Mutations in a minibinder against SufU

The target is the zinc-dependent sulfurtransferase SufU from Alphaproteobacteria.

Target sequence: MDAAALYQKQILALAREARASKRLDEPMHTASARNPTCGDRVTVDLNTDDDGRISAMGAKVEGCALCEAATGLMLTTMAGQRLSDTARFQDEITDWLEGKSDDTAIDGQDSFIPVKSFSARHGCVTLPFRALGKAAPKE

Starting binder sequence: NPALEFARERAYHIKQFRRYERRVRELIGEVREWTPEMRAAKAAFREIEAAERQVVARVRNPERFELAMRILEFGLGQVIDVLAAGLRQQ

Modelled complex:
Amino acid sequence: MDAAALYQKQILALAREARASKRLDEPMHTASARNPTCGDRVTVDLNTDDDGRISAMGAKVEGCALCEAATGLMLTTMAGQRLSDTARFQDEITDWLEGKSDDTAIDGQDSFIPVKSFSARHGCVTLPFRALGKAAPKE
Amino acid sequence: NPALEFARERAYHIKQFRRYERRVRELIGEVREWTPEMRAAKAAFREIEAAERQVVARVRNPERFELAMRILEFGLGQVIDVLAAGLRQQ
Repeated sequence: MDAAALYQKQILALAREARASKRLDEPMHTASARNPTCGDRVTVDLNTDDDGRISAMGAKVEGCALCEAATGLMLTTMAGQRLSDTARFQDEITDWLEGKSDDTAIDGQDSFIPVKSFSARHGCVTLPFRALGKAAPKE
Repeated sequence: NPALEFARERAYHIKQFRRYERRVRELIGEVREWTPEMRAAKAAFREIEAAERQVVARVRNPERFELAMRILEFGLGQVIDVLAAGLRQQ
């Protein structure tokens, strides 16, 4: 398979958005996730309003282009959502990448269609959502 | 400043490559029994290192540089996957 197909303009643009992100000063919630195979890491900072909705996010990504792009997708789509509702994205995106579901969970997720055929790269895409799930309080 | 921006992007991609290169070397150092698949991954790693030297030395166009480095990064990811899988079986 031709890996160059992964690096289309939308993926690279999302990756640049993630690289431009800054950590929040004194975030209400923060968590990290690490890919133990390659060592990639995403740290997510977030604040919530009185309704428990995400009001600000920041991130630091040390990862491949796909991990960066997935972090960019997270950063541009989670505002206004209840933090407690975001834990579902890790599993929903995983199922979508594996072909177990045709349903996208996030606006812009279709940019990652080419990754579906690179099963070893699925963890790159889910990593920021794993960090997000860790930042969410358990019930 | 475009020239300064490209210098920063260039340094970023080289730093990313070195991070994965280090991970590959760590995995290589853990191998006790080399399977044919792992030996092929090590050979691919050496070719990727040589290709990186050529990209860094020759490519001046920012978009071509980014794409070339991302393709090499993908290749290092494949090497890592093969080595890690082999180590799990040991």

All structures and binding effects described here are computed predictions, not measurements.

1. Q: How does the starting binder, our first template, respond to Phe74→His/Gly77→Leu in helix 3? A: The design outperforms it in silico and becomes the template. His74 keeps Phe74's packing against target Ala3, Phe118 and Arg121, loses Leu6 and hydrogen-bonds to Tyr7. Where glycine only grazed target Arg121, Leu77 packs against Cys38, Cys64 and Arg121, plausibly filling empty space. Either mutation could supply the gain.

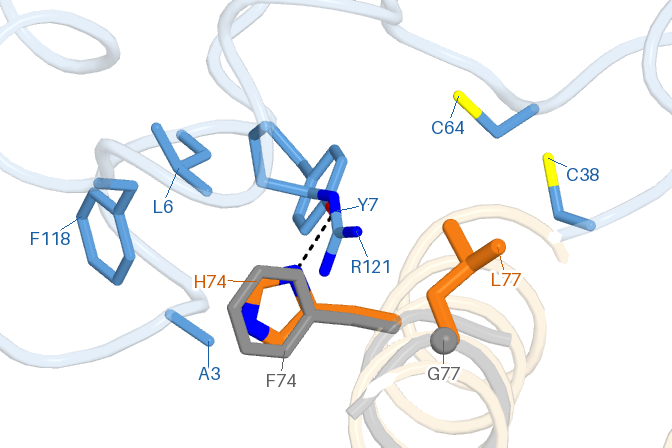
Phe74→His/Gly77→Leu near target Tyr7, Cys38, Cys64 and Arg121, with old side chains gray, new ones orange and target residues blue. Here and below, any dashes link polar atoms that lie close in one sampled model; some don't hold up in repeat predictions, and the text doesn't count them.

2. Q: What do Tyr12→Phe in helix 1 and Arg70→Ile do? A: Predicted binding is about level, and the template stays. Phe12 still packs against target Arg19 but cannot hydrogen-bond to Glu68. Ile70 keeps contact with target Tyr7 and Ala65, shedding both a salt bridge to Glu68 and a like-charge encounter with Arg19. These effects may cancel.

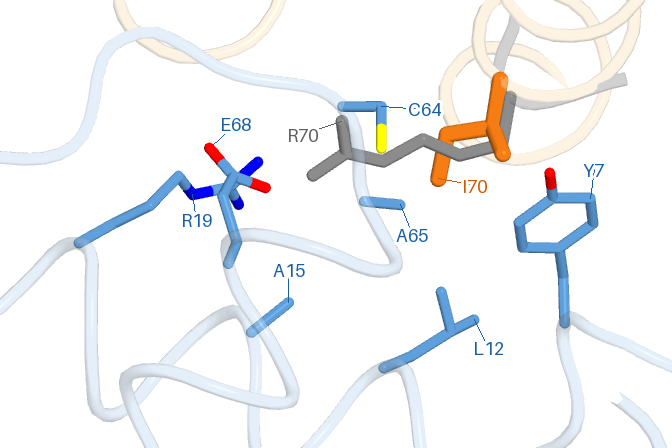
Arg70→Ile beside target Tyr7, Arg19, Ala65 and Glu68.

3. Q: How does Leu67→Tyr/Glu73→Phe fare? A: It is a far poorer predicted binder. Tyr67 trades a glancing contact with target Tyr7 for packing against Ala4. Glu73 lay against target Cys64 and hydrogen-bonded to the Ala65 backbone, whereas Phe73 finds no lasting partner. An aromatic ring may be ill suited to that exposed backbone.

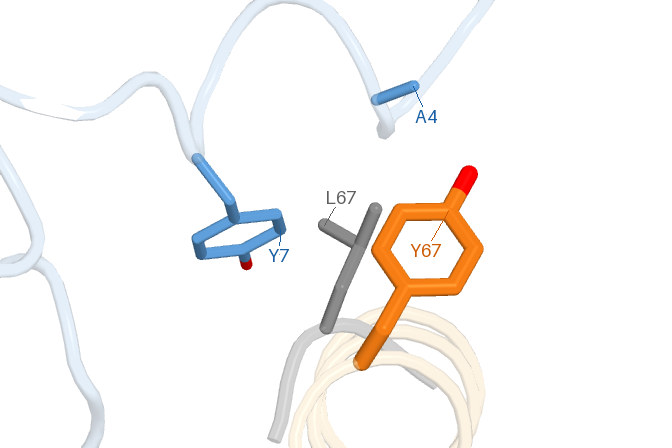
Leu67→Tyr beside target Ala4 and Tyr7.

4. Q: What follows from Glu9→Lys/Glu66→Asp? A: The design underperforms in silico. Lys9 loses the salt bridge to target Arg19, whose charge it now shares. The shorter Asp66 loses the bridge to target Arg16 and only brushes Leu12. Binder Glu73 also disengages. These target arginines seem to favor acids with enough reach.

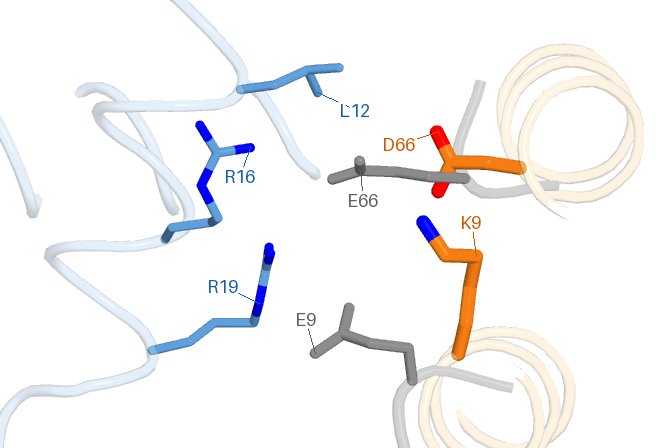
Glu9→Lys/Glu66→Asp near target Leu12, Arg16 and Arg19.

5. Q: What is the effect of Ile71→Met/Glu73→Leu? A: The result is a poorer predicted binder. Met71 extends Ile71's packing from target Ala4 to Ala3 and Tyr7, but Leu73 abandons Cys64 and the Ala65 backbone. As in design 3, a nonpolar residue 73 cannot accept the hydrogen bond, which may contribute.

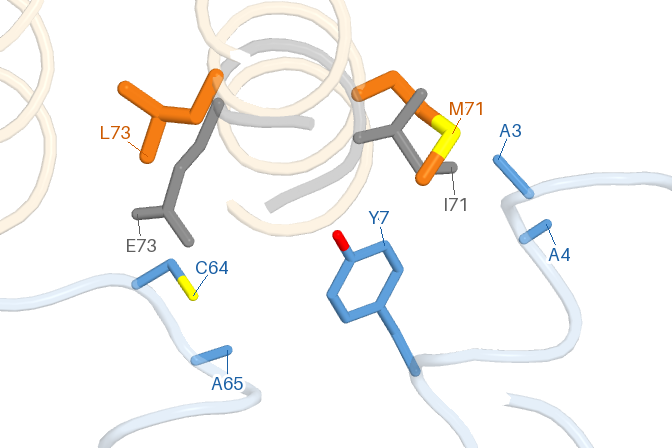
Ile71→Met/Glu73→Leu near target Ala3, Ala4, Tyr7, Cys64 and Ala65.

6. Q: How does Arg23→Glu/Arg70→Gln compare with the template? A: It underperforms by a wide margin in silico. Binder Arg23 hydrogen-bonded to the backbone of target Pro36 and Thr37 and packed against Cys38. Glu23, unable to donate such bonds, merely skims Cys38. Gln70 keeps only target Tyr7, and binder Glu9 loses its salt bridge. Both mutations may hurt.

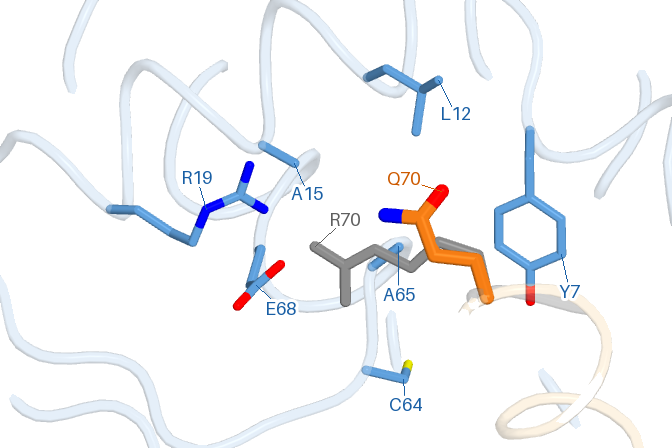
Arg70→Gln beside target Tyr7, Arg19, Ala65 and Glu68.

7. Q: What happens with Leu67→Thr/Asp81→His? A: This is a poorer predicted binder. Thr67 exchanges a marginal contact with target Tyr7 for another with Leu12. His81 packs against target Ala120 but gives up Asp81's salt bridge to Arg121, a likely cost. Binder His74 also loses its hydrogen bond.

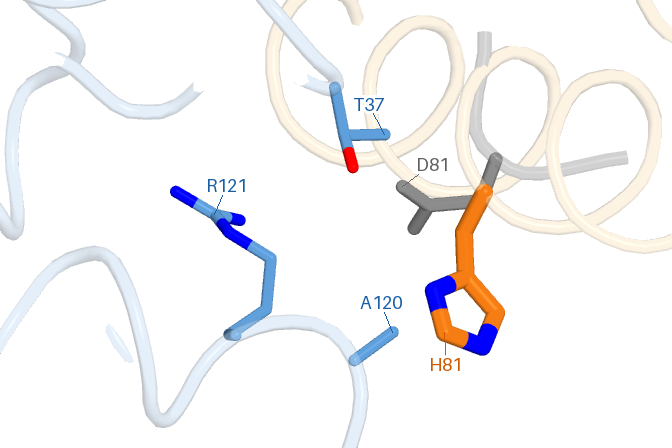
Asp81→His near target Thr37, Ala120 and Arg121.

8. Q: What does Arg19→Tyr/Arg23→His do in helix 1? A: The design underperforms in silico. Tyr19 replaces a salt bridge to target Asp40 with a hydrogen bond to the Gly39 backbone. His23 holds target Cys38 and the Thr37 backbone but misses Pro36. Arginine's charge and length probably suit this loop and the adjoining aspartate better.

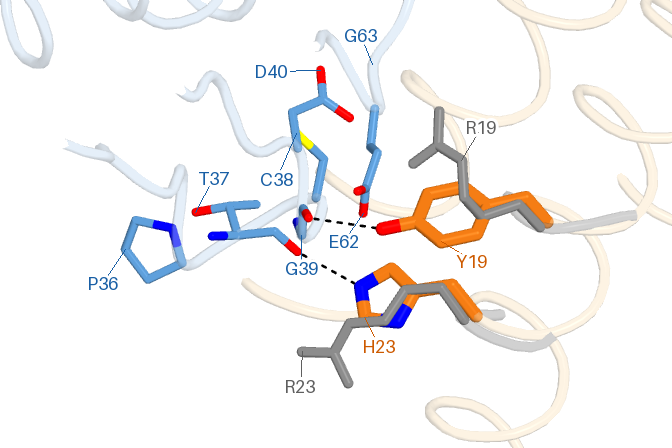
Arg19→Tyr/Arg23→His near target Pro36, Thr37, Cys38, Gly39 and Asp40.

9. Q: Where does Ile80→Val/Arg88→Met leave the binder? A: It roughly ties in silico, so the template stands. Val80 packs against target Thr37 and Cys38 as isoleucine did, suggesting that a smaller branched side chain suffices. Met88 gives up only a faint contact with target Thr37.

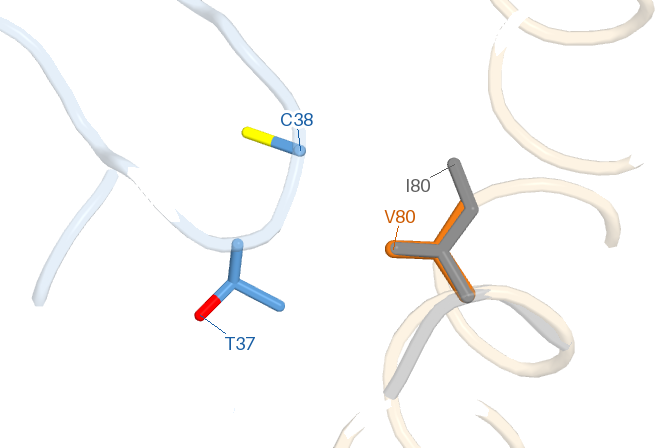
Ile80→Val beside target Thr37 and Cys38.

10. Q: How does Arg70→Tyr/Gln78→Glu perform? A: Predicted binding is essentially unchanged, and the template is retained. Tyr70 packs against target Tyr7, Leu12, Ala65 and Glu68, and hydrogen-bonds to Arg19 and Glu68 in place of arginine's salt bridge. Residue 78 stays at the fringe of target Arg121. Binder Glu73 loses its contacts, perhaps offsetting the gains.

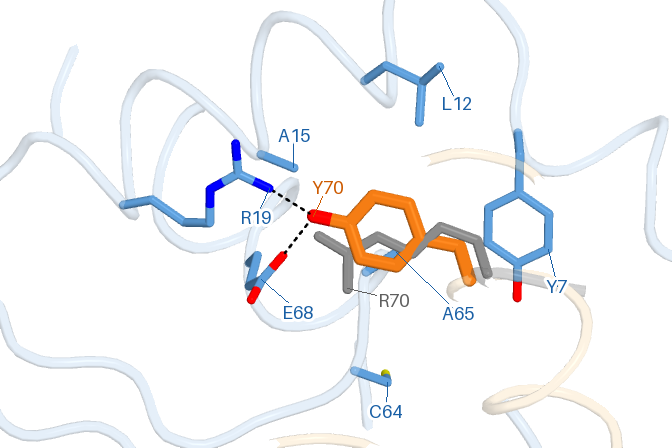
Arg70→Tyr amid target Tyr7, Leu12, Arg19, Ala65 and Glu68.

11. Q: What comes of Arg19→Gln/Leu77→Thr? A: A much poorer predicted binder results. Neutral Gln19 loses the salt bridge to target Asp40 and gains nothing steady. Thr77 hydrogen-bonds to target Arg121 but no longer packs against Cys38 and Cys64. That bond apparently cannot repay the lost charge pairing and nonpolar contact.

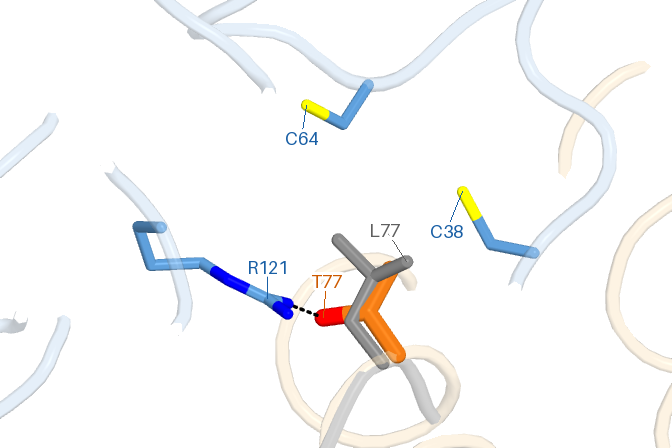
Leu77→Thr near target Cys38, Cys64 and Arg121.

12. Q: How does Arg70→Gln/Asp81→Glu turn out? A: It underperforms heavily in silico. Glu81 preserves the salt bridge to target Arg121. Gln70 touches target Tyr7 and Ala65 but loses Glu68, and binder Glu73 loses its hydrogen bond. Design 2 tolerated similar losses, so the contacts do not explain the drop.

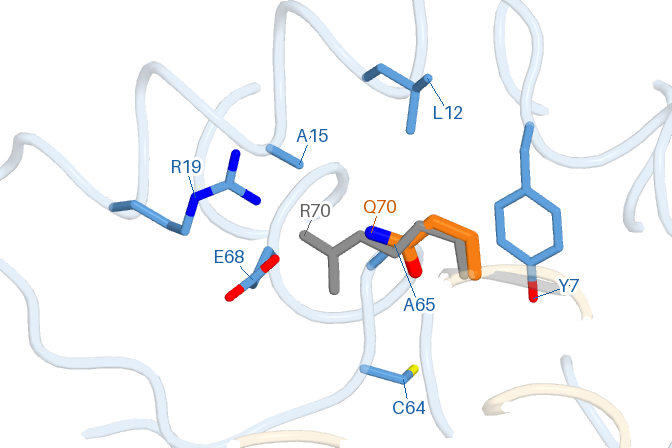
Arg70→Gln near target Tyr7, Ala65 and Glu68.

13. Q: What does Glu66→Asp/Gln78→Leu yield? A: It yields a poorer predicted binder. Asp66 loses target Leu12 and Arg16, while Leu78, like glutamine, hardly reaches Arg121. Binder Ile71 and Glu73 also let go. The parallel with design 4 suggests that aspartate is too short at 66.

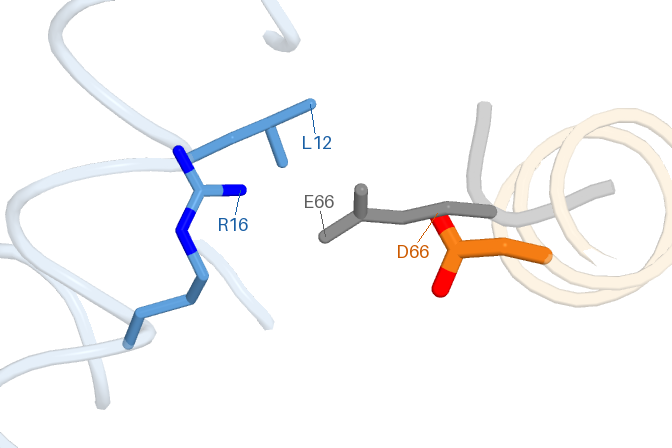
Glu66→Asp near target Leu12 and Arg16.

14. Q: What is the outcome of Arg23→Tyr/Asp81→Asn? A: The design underperforms severely in silico. Its placement on the target is too uncertain for new contacts to be read. Removing the arginine that bonded to the target Pro36 and Thr37 backbone, along with the charge that paired with Arg121, plausibly loosens the interface.

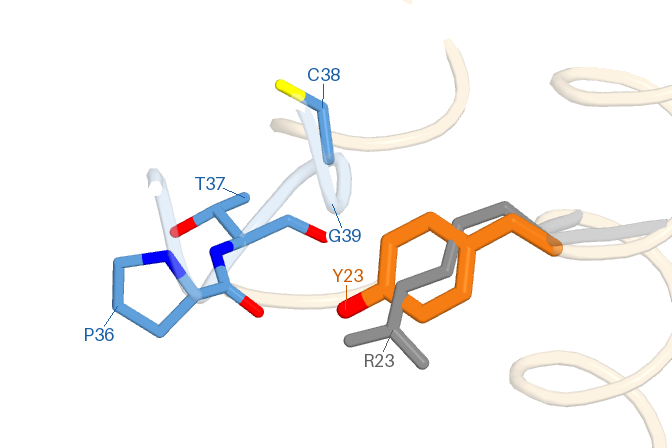
Arg23→Tyr laid onto the template's pose, near target Pro36, Thr37, Cys38 and Gly39.

15. Q: What results from Arg19→Gln/Leu77→Glu? A: This is a far poorer predicted binder, with no reliable bound arrangement. Gln19 lacks the charge that paired with target Asp40, and Glu77 would put a carboxylate where leucine packed against target Cys38 and Cys64. Either could be responsible.

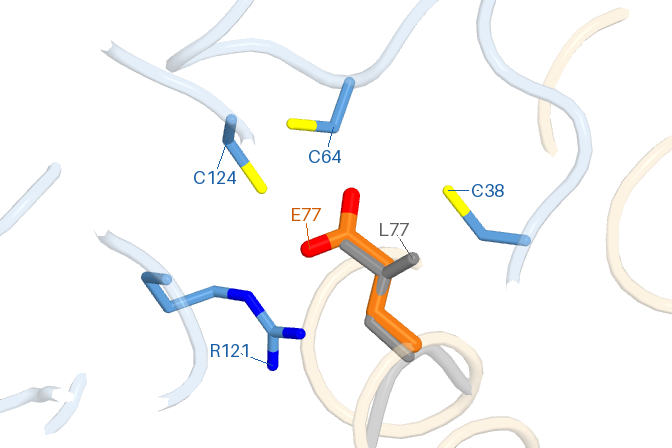
Leu77→Glu laid onto the template's pose, near target Cys38, Cys64, Arg121 and Cys124.

16. Q: How does His13→Gly/Arg70→Leu compare? A: It outperforms the template in silico and replaces it. Gly13 drops a marginal contact with target Arg19. Leu70 packs against target Tyr7, giving up Ala65 and the Glu68 salt bridge but removing the like charge near Arg19. Binder Arg19 gains a hydrogen bond to the target Glu62 backbone and binder Leu67 settles against target Tyr7, though His74 loses its hydrogen bond. Charge relief may help, but Ile70, Gln70 and Tyr70 offered it without a net gain, so leucine's shape or Gly13 may matter.

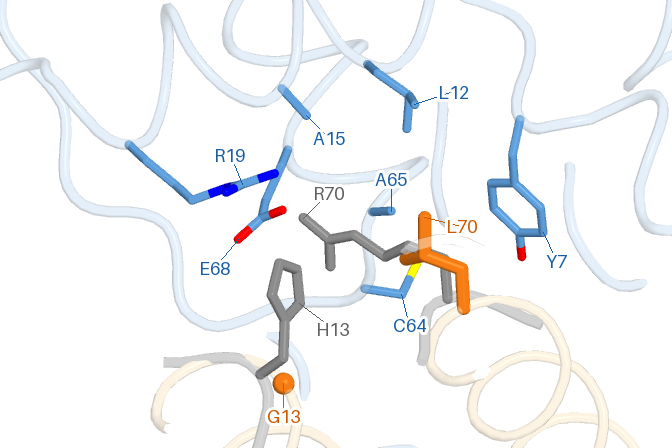
His13→Gly/Arg70→Leu near target Tyr7, Arg19, Ala65 and Glu68.

Design 16 is the best overall. It carries His13→Gly/Arg70→Leu/Phe74→His/Gly77→Leu and is a far better predicted binder than the starting design, with a confidently modelled interface.

Final binder sequence: NPALEFARERAYGIKQFRRYERRVRELIGEVREWTPEMRAAKAAFREIEAAERQVVARVRNPERFELAMLILEHGLLQVIDVLAAGLRQQ

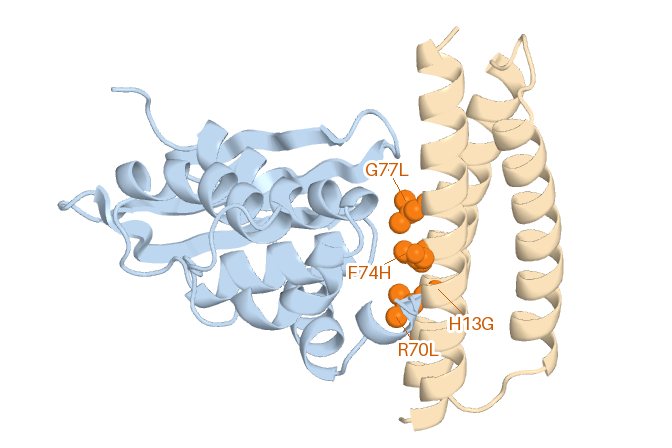
The final complex, with the target pale blue, the binder pale orange and side chains that differ from the start as orange spheres.

What does SufU want from a binder? Mutations always came in pairs, so single-position preferences are inferences. In helix 1, the predictions favor Arg19 against target Asp40 and Arg23 against the Pro36 and Thr37 backbone. Binder Gln16 and Tyr20, never varied, hydrogen-bond to target Gly63 and to Asp40 and Cys64, respectively, while an aromatic residue at 12 covers target Arg19.

In helix 3, they favor leucine at 77 against target Cys38 and Cys64, leucine at 70 against Tyr7, histidine at 74 against Phe118 and Arg121, and isoleucine or valine at 80 against Thr37 and Cys38. The preferred acids are Glu66 for target Arg16, Glu73 for the Ala65 backbone and Asp81 for Arg121.

The predictions argue against replacing binder Arg19, Arg23 or Asp81, shortening Glu66, or placing lysine at 9, glutamine at 70, a nonpolar residue at 73 or a polar one at 77.